# Fitting a minibinder to a DUF3703 protein

How do you cover an oily patch of protein when its borders are charged? That is the problem at this site on a DUF3703 domain-containing protein from Sphingomonadales. Its helices display leucines and a phenylalanine, while the neighboring loops mix arginines with a serine and another aromatic ring.

The target sequence: MANDLRPAKIAKASSKVEDPVRTAYFLELREYRTARAIGEVAAAWRHLERAHILAQRRLWLHMGSHTRMFAFAFSRRDMREMSGQLLRLALVPFGALTGRLPVGNTGRARVSAFIPMPVPEDLRPFVLQDAS

The starting binder, 75 residues long: DEDEEDEDEEDEDEDAEAAEELVLEFTYAVLAPFAERVPDADGGDDPINAIMRRDIIRAKRIIAEFIERRRRRRQ

The predicted pose of the binder on its target:
Amino acid sequence: MANDLRPAKIAKASSKVEDPVRTAYFLELREYRTARAIGEVAAAWRHLERAHILAQRRLWLHMGSHTRMFAFAFSRRDMREMSGQLLRLALVPFGALTGRLPVGNTGRARVSAFIPMPVPEDLRPFVLQDAS
Amino acid sequence: DEDEEDEDEEDEDEDAEAAEELVLEFTYAVLAPFAERVPDADGGDDPINAIMRRDIIRAKRIIAEFIERRRRRRQ
């Protein structure tokens, strides 16, 4: 650490710099697909919820988290969750434009879109960095 | 060609603001079908429907206020 190149200076010159939030998001989606494939429904939802928490301030990732929640609810014939996910998808541009993106919200239909929720500890560095 | 991309910065701001308002108006209009499907008084036996109804009402109010404030500033 004593010899610190200024990666931020180089990162400004390059569009290839890894986005840690985006990386964490897709890792959660990979875990979701694994859990879904082996029938671990609770784990599959947990990874989708974690992806949503990471994605809220990233328009396209946010949309992607809800489309996957809709698809998973569809595969499970959960009509109530499907309806909630359609509403959530309609609200994504609203949240982006108004800044109404409650920290830690899981994105599930059983939770209001306006309620902040505790952020899992291992996600806090990603969420707090994005919020600041 | 580049002259068109070098349009006045004011024009870009107006175009972006118009696009944002269009998205919000579209959102407002899309929310109407959800409101019609969620029972008003008797959704109490379905907690998800109750949450959706409250969220729809709150979102429509916020959108209307947001657009009204922007419209006033342009006058």

Every structure and outcome here is a computational prediction, with no experimental confirmation. Each variant is built from and compared with the best design so far, called the template.

## 1. A59V

With A59V, predicted affinity for the target stays about level. Ala59, in the binder's second helix, rests against target Phe94. Valine also reaches target Leu91 and Phe114, and binder Thr27 picks up Phe94. There seems to be room for a larger side chain, but the extra contacts bring no clear benefit, so alanine stays.

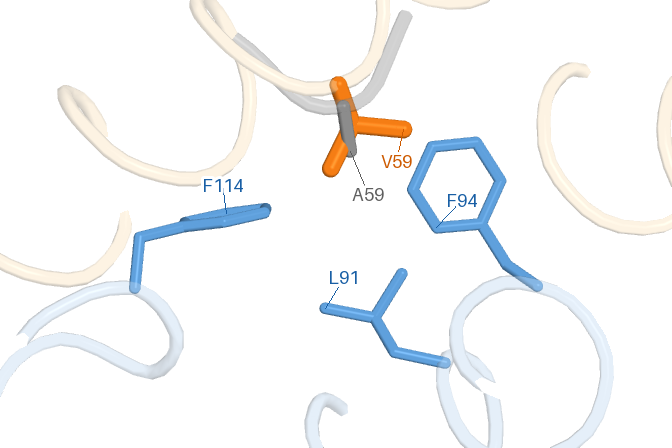
A59V beside target Leu91, Phe94 and Phe114, with the old side chain in gray, the new one in orange and target residues in blue. Only one of the repeated predictions is pictured each time, with dashes for its possible hydrogen bonds; only those that persist from model to model count as bonds in the text.

## 2. D55A+R58Y+F66N

The modelled effect of D55A+R58Y+F66N is a large drop in target engagement. In the template, binder Asp55 hydrogen-bonds to target Ser112 and the backbone of Ala113, binder Arg58 lies against target Phe114, and binder Phe66 meets target Thr98.

The variant cannot be placed reliably on the target and is discarded. Alanine's side chain cannot make those hydrogen bonds, which is a plausible cause, but any of the three mutations could contribute.

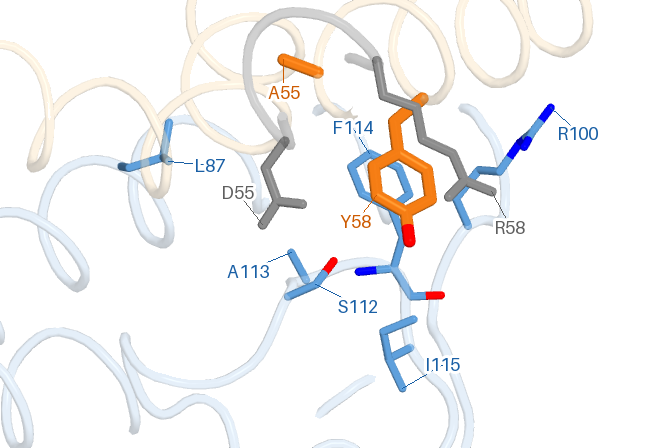
D55A and R58Y laid onto the template's pose, near target Arg100, Ser112, Ala113 and Phe114.

## 3. N49Y

After N49Y, the binder is predicted to bind tighter. Asn49, early in the binder's second helix, only grazes target Arg80, whereas tyrosine settles against it. An aromatic ring offers a broad surface for arginine's long chain and flat charged tip, which may explain the gain. This variant becomes the template.

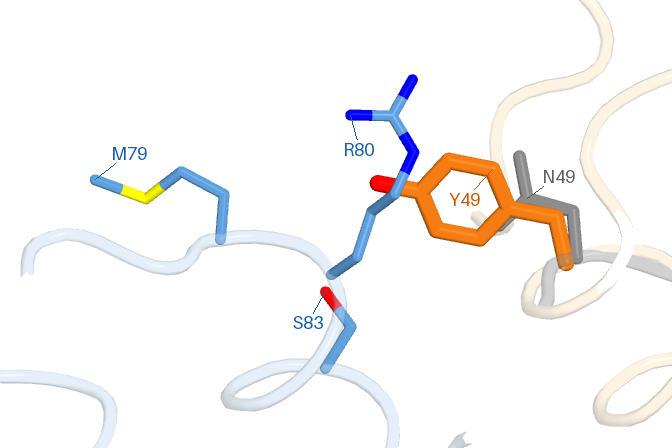
N49Y with target Met79, Arg80 and Ser83.

## 4. A19R+R37F+G43D

A19R+R37F+G43D yields a binder expected to grip the target more firmly. Binder positions 19 and 37 lie in the first helix and 43 in the connecting loop. None touches the target consistently before or after, so the contacts do not explain the gain, and no single mutation can take credit. All three enter the template.

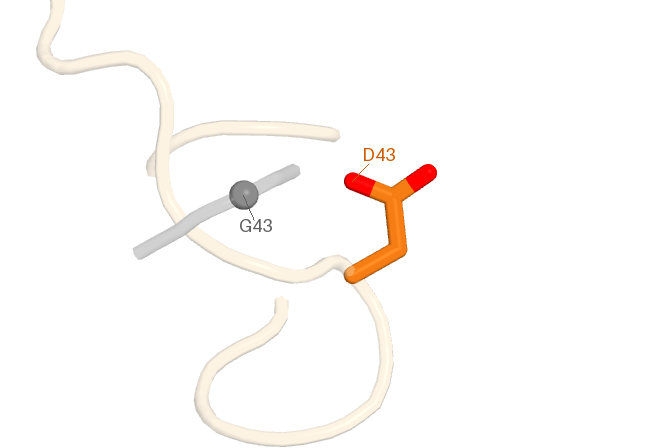
G43D, with the old binder laid onto the new pose and no target residue close enough to draw.

## 5. P47Y+Y49E+R58Y

The P47Y+Y49E+R58Y variant is predicted to bind far less tightly than the template. Binder Tyr47 brushes target Arg110, where proline had no lasting contact. Binder Glu49 stays against target Arg80 and adds a salt bridge. Binder Tyr58 meets target Phe114 as arginine did, but binder Ile62 loses that ring.

Giving up Tyr49 or disturbing the packing around Phe114 could be responsible. The new salt bridge does not rescue the combination, and the template stands.

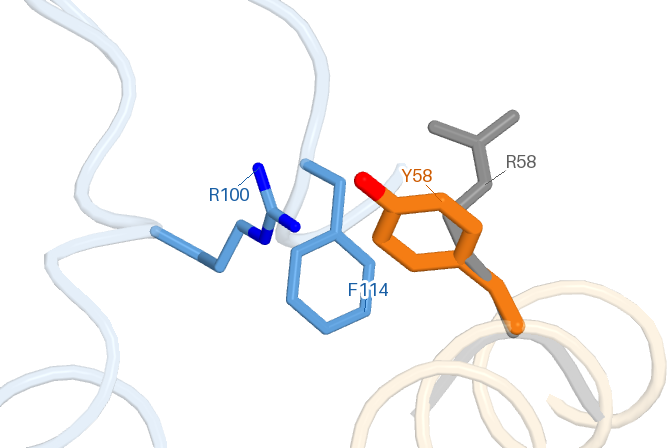
R58Y with target Arg100 and Phe114.

## 6. L31F

With L31F, computed affinity falls sharply. Leu31, in the binder's first helix, touches target Leu91. Phenylalanine reaches target Leu87 as well, but binder Ala59 loses target Phe94. The bulkier ring may push the surfaces out of register, so that a local gain costs contact on the other helix. Leucine stays.

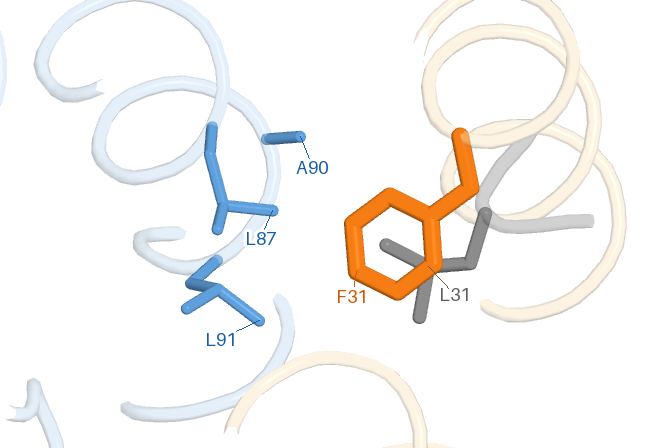
L31F among target Leu87, Ala90 and Leu91.

## 7. D46H

D46H leaves modelled target engagement comparable to the template's. Asp46, in the binder's loop, lies against target Arg80 and forms a salt bridge with target Arg110. Histidine keeps the first contact and gives up the bridge, suggesting that this charge pair is dispensable. With nothing gained, the template keeps aspartate.

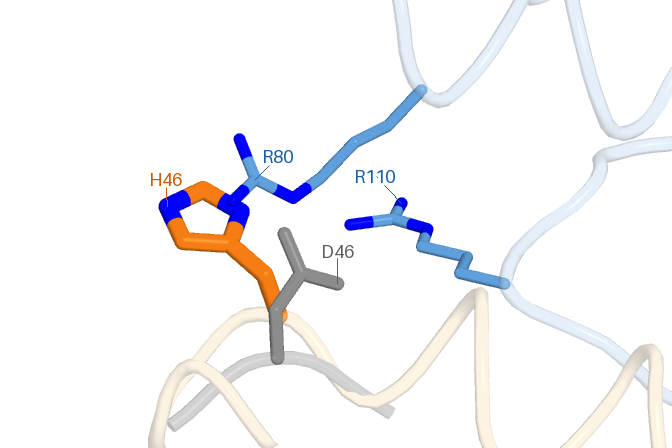
D46H with target Arg80 and Arg110.

## 8. R58F

After R58F, the binder is expected to bind more loosely. Phenylalanine keeps arginine's contact with target Phe114 and adds one with target Arg100. Elsewhere, however, binder Leu31 loses target Leu91 and binder Ile62 loses Phe114.

Ile62 also lost that contact in variant 5, which carried Tyr58, hinting that a rigid ring here unsettles its neighbor. The flexible arginine is retained.

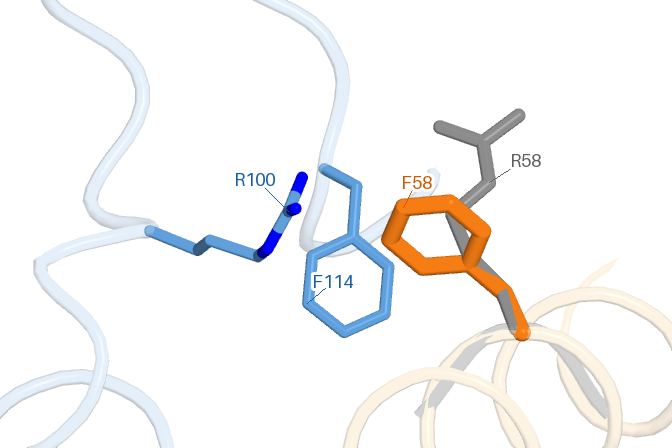
R58F with target Arg100 and Phe114.

## 9. E20L

E20L yields a binder with a weaker predicted grip. Glu20, in the binder's first helix, leans on target Leu97, so leucine looks like a natural match. It does keep that contact, but binder Leu24, a turn along the helix, loses its own hold on Leu97. The new side chain may simply displace an existing partner. Glutamate stays.

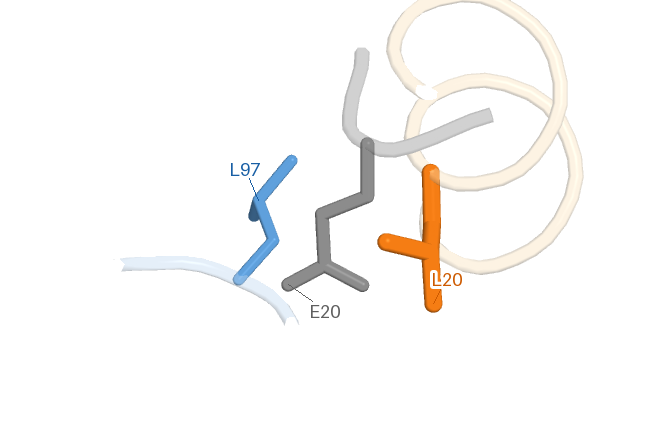
E20L beside target Leu97.

## 10. I51A

The I51A variant is predicted to bind more tightly than the template. Ile51, in the binder's second helix, touches target Arg110 and Ser112, while alanine reaches only Arg110. Contacts shift across the interface: binder Val23, Phe37 and Asp55 gain target Phe94, Ser83 and Ala113 respectively, while binder Leu31 and Ile56 ease away from target Leu91 and Leu87.

Removing bulk may let the helix sit better against the target's loop. This variant becomes the template.

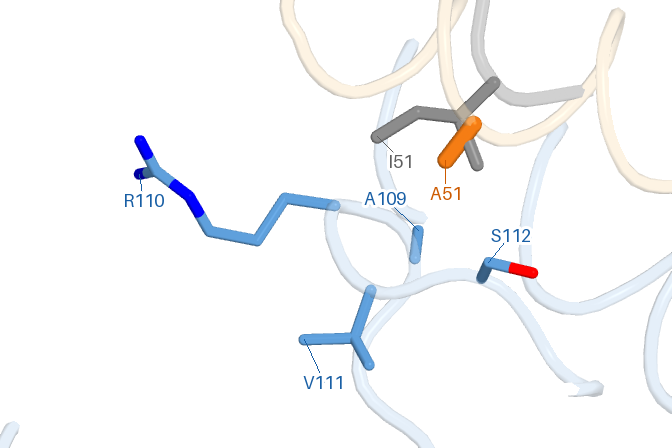
I51A with target Ala109, Arg110, Val111 and Ser112.

## 11. I63R

With I63R, affinity is expected to decrease. Ile63, in the binder's second helix, sits against target Phe94. Arginine still touches that ring, and binder Ala59 and Phe66 even gain target Phe114 and Leu97 respectively. The cost of bringing a charge onto an oily surface probably outweighs these additions, and isoleucine is kept.

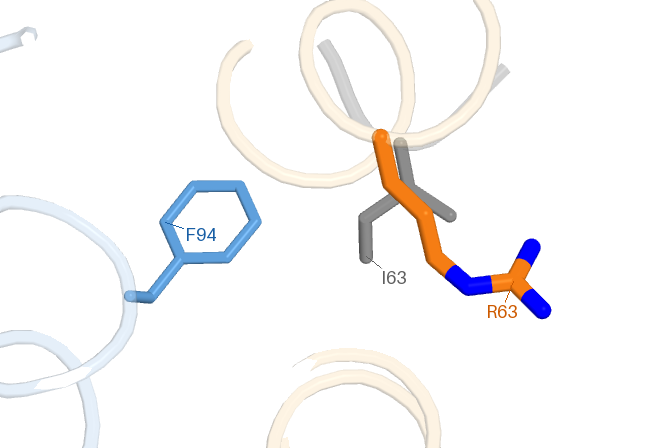
I63R beside target Phe94.

## 12. I56V

The computed effect of I56V is reduced target engagement. Binder Ile56 only skims target Leu87. The smaller valine makes fuller contact with it, but binder Val23 loses target Phe94. Perhaps the binder shifts to close the gap, at the expense of its first helix. The template is unchanged.

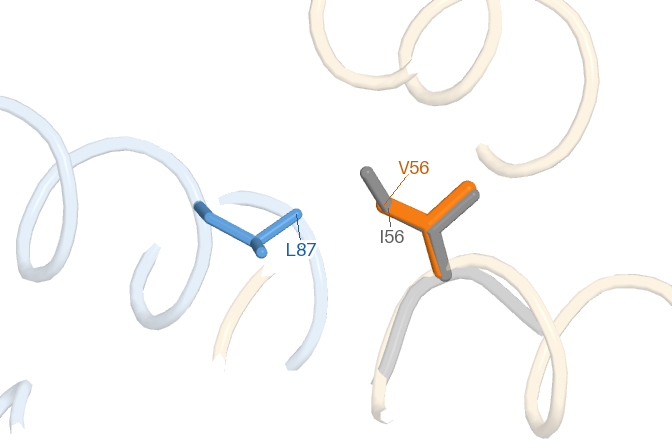
I56V beside target Leu87.

## 13. M52N

After M52N, predicted binding is far looser. Met52, in the binder's second helix, stretches across target Ser83, Gly84 and Leu87, while the variant has no dependable placement on the target. Glycine leaves a hollow in a helix surface that a long, flexible side chain can fill, and asparagine is probably too short and polar for the job. Methionine stays.

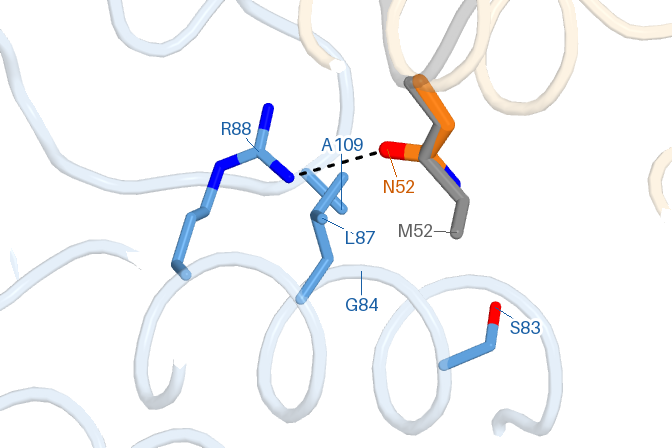
M52N with nearby target residues, including Ser83, Gly84 and Leu87.

## 14. I48V

I48V yields a binder modelled to grip about as firmly as the template. Ile48, near the start of the binder's second helix, touches target Arg80, Glu81, Ala109 and Arg110. Valine, one carbon smaller, loses only Glu81, so that contact appears to matter little. The mutation is not carried forward.

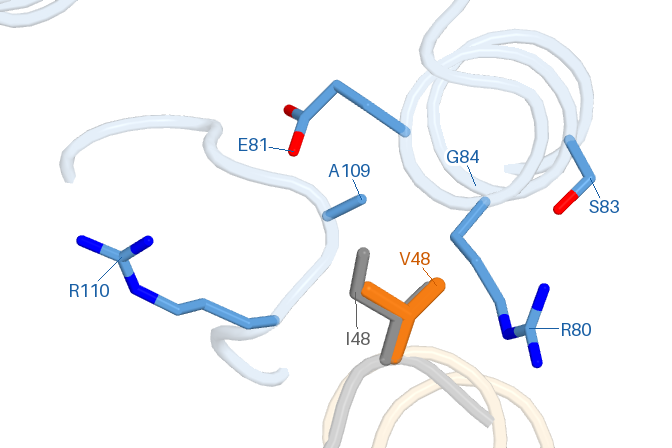
I48V among target Arg80, Glu81, Ala109 and Arg110.

## 15. E12R

The E12R variant is expected to bind about as well as the template. Position 12 lies in the binder's first helix, and neither side chain makes lasting contact with the target, which likely explains why reversing the charge does so little. Glutamate stays.

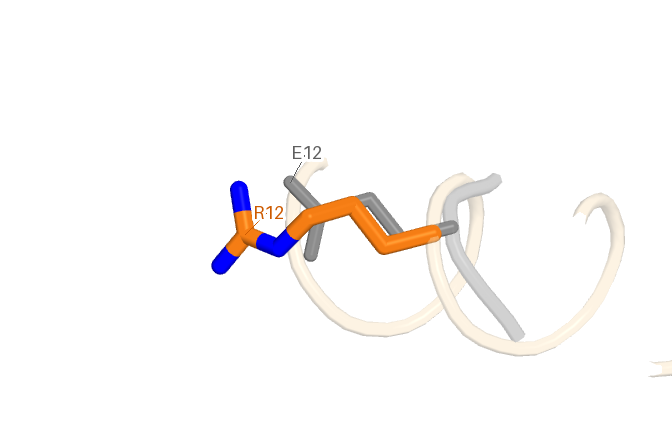
E12R, with no target residue close enough to draw.

## 16. I48V+I56V+I63R

With I48V+I56V+I63R, predicted affinity drops steeply. Binder Val48 again loses target Glu81, and now Val56 and Arg63 both lack stable contact, where the isoleucines met target Leu87 (lightly) and Phe94. Binder Leu31 regains target Leu91, but this does not compensate.

Alone, I48V is neutral and the other two are each unfavorable, so their costs seem to accumulate. The template stands.

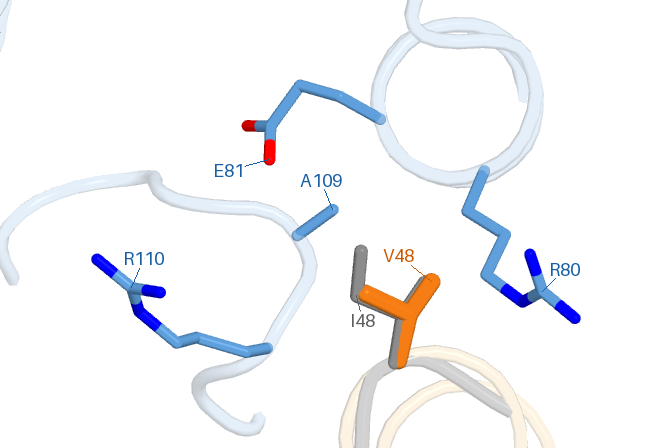
I48V in the triple variant, with target Arg80, Glu81, Ala109 and Arg110.

## What this target wants from a binder

The best design is variant 10, which carries A19R+R37F+G43D+N49Y+I51A. It is predicted to bind far better than the starting design, and its interface is modelled with confidence.

Its sequence: DEDEEDEDEEDEDEDAEAREELVLEFTYAVLAPFAEFVPDADDGDDPIYAAMRRDIIRAKRIIAEFIERRRRRRQ

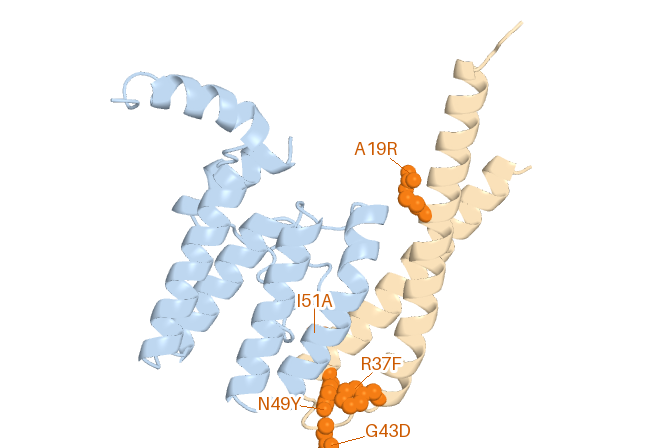
The final complex, with the target in pale blue, the binder in pale orange and side chains that differ from the start as orange spheres.

The predictions favor a nonpolar core of carefully sized side chains. Binder Met52 covers target Gly84 and Leu87, while binder Val23, Leu24, Ala59, Ile62 and Ile63 gather around target Phe94. Leucine is preferred to phenylalanine at binder position 31, and isoleucine to valine at 56.

Around that core, they favor an aromatic Tyr49 against target Arg80 and a small Ala51 beside target Arg110. Binder Asp55 supplies hydrogen bonds to target Ser112 and Ala113, though it is never tested alone. The binder's flexible, charged Glu20 and Arg58 fare better than the oilier replacements tried, while positions 12, 46, 48 and 59 each tolerate a substitution.

The changes to avoid, according to the predictions, are a short polar residue at binder position 52, a positive charge at 63, and rings at 31 or 58. An added contact is best judged by what happens to the rest of the interface.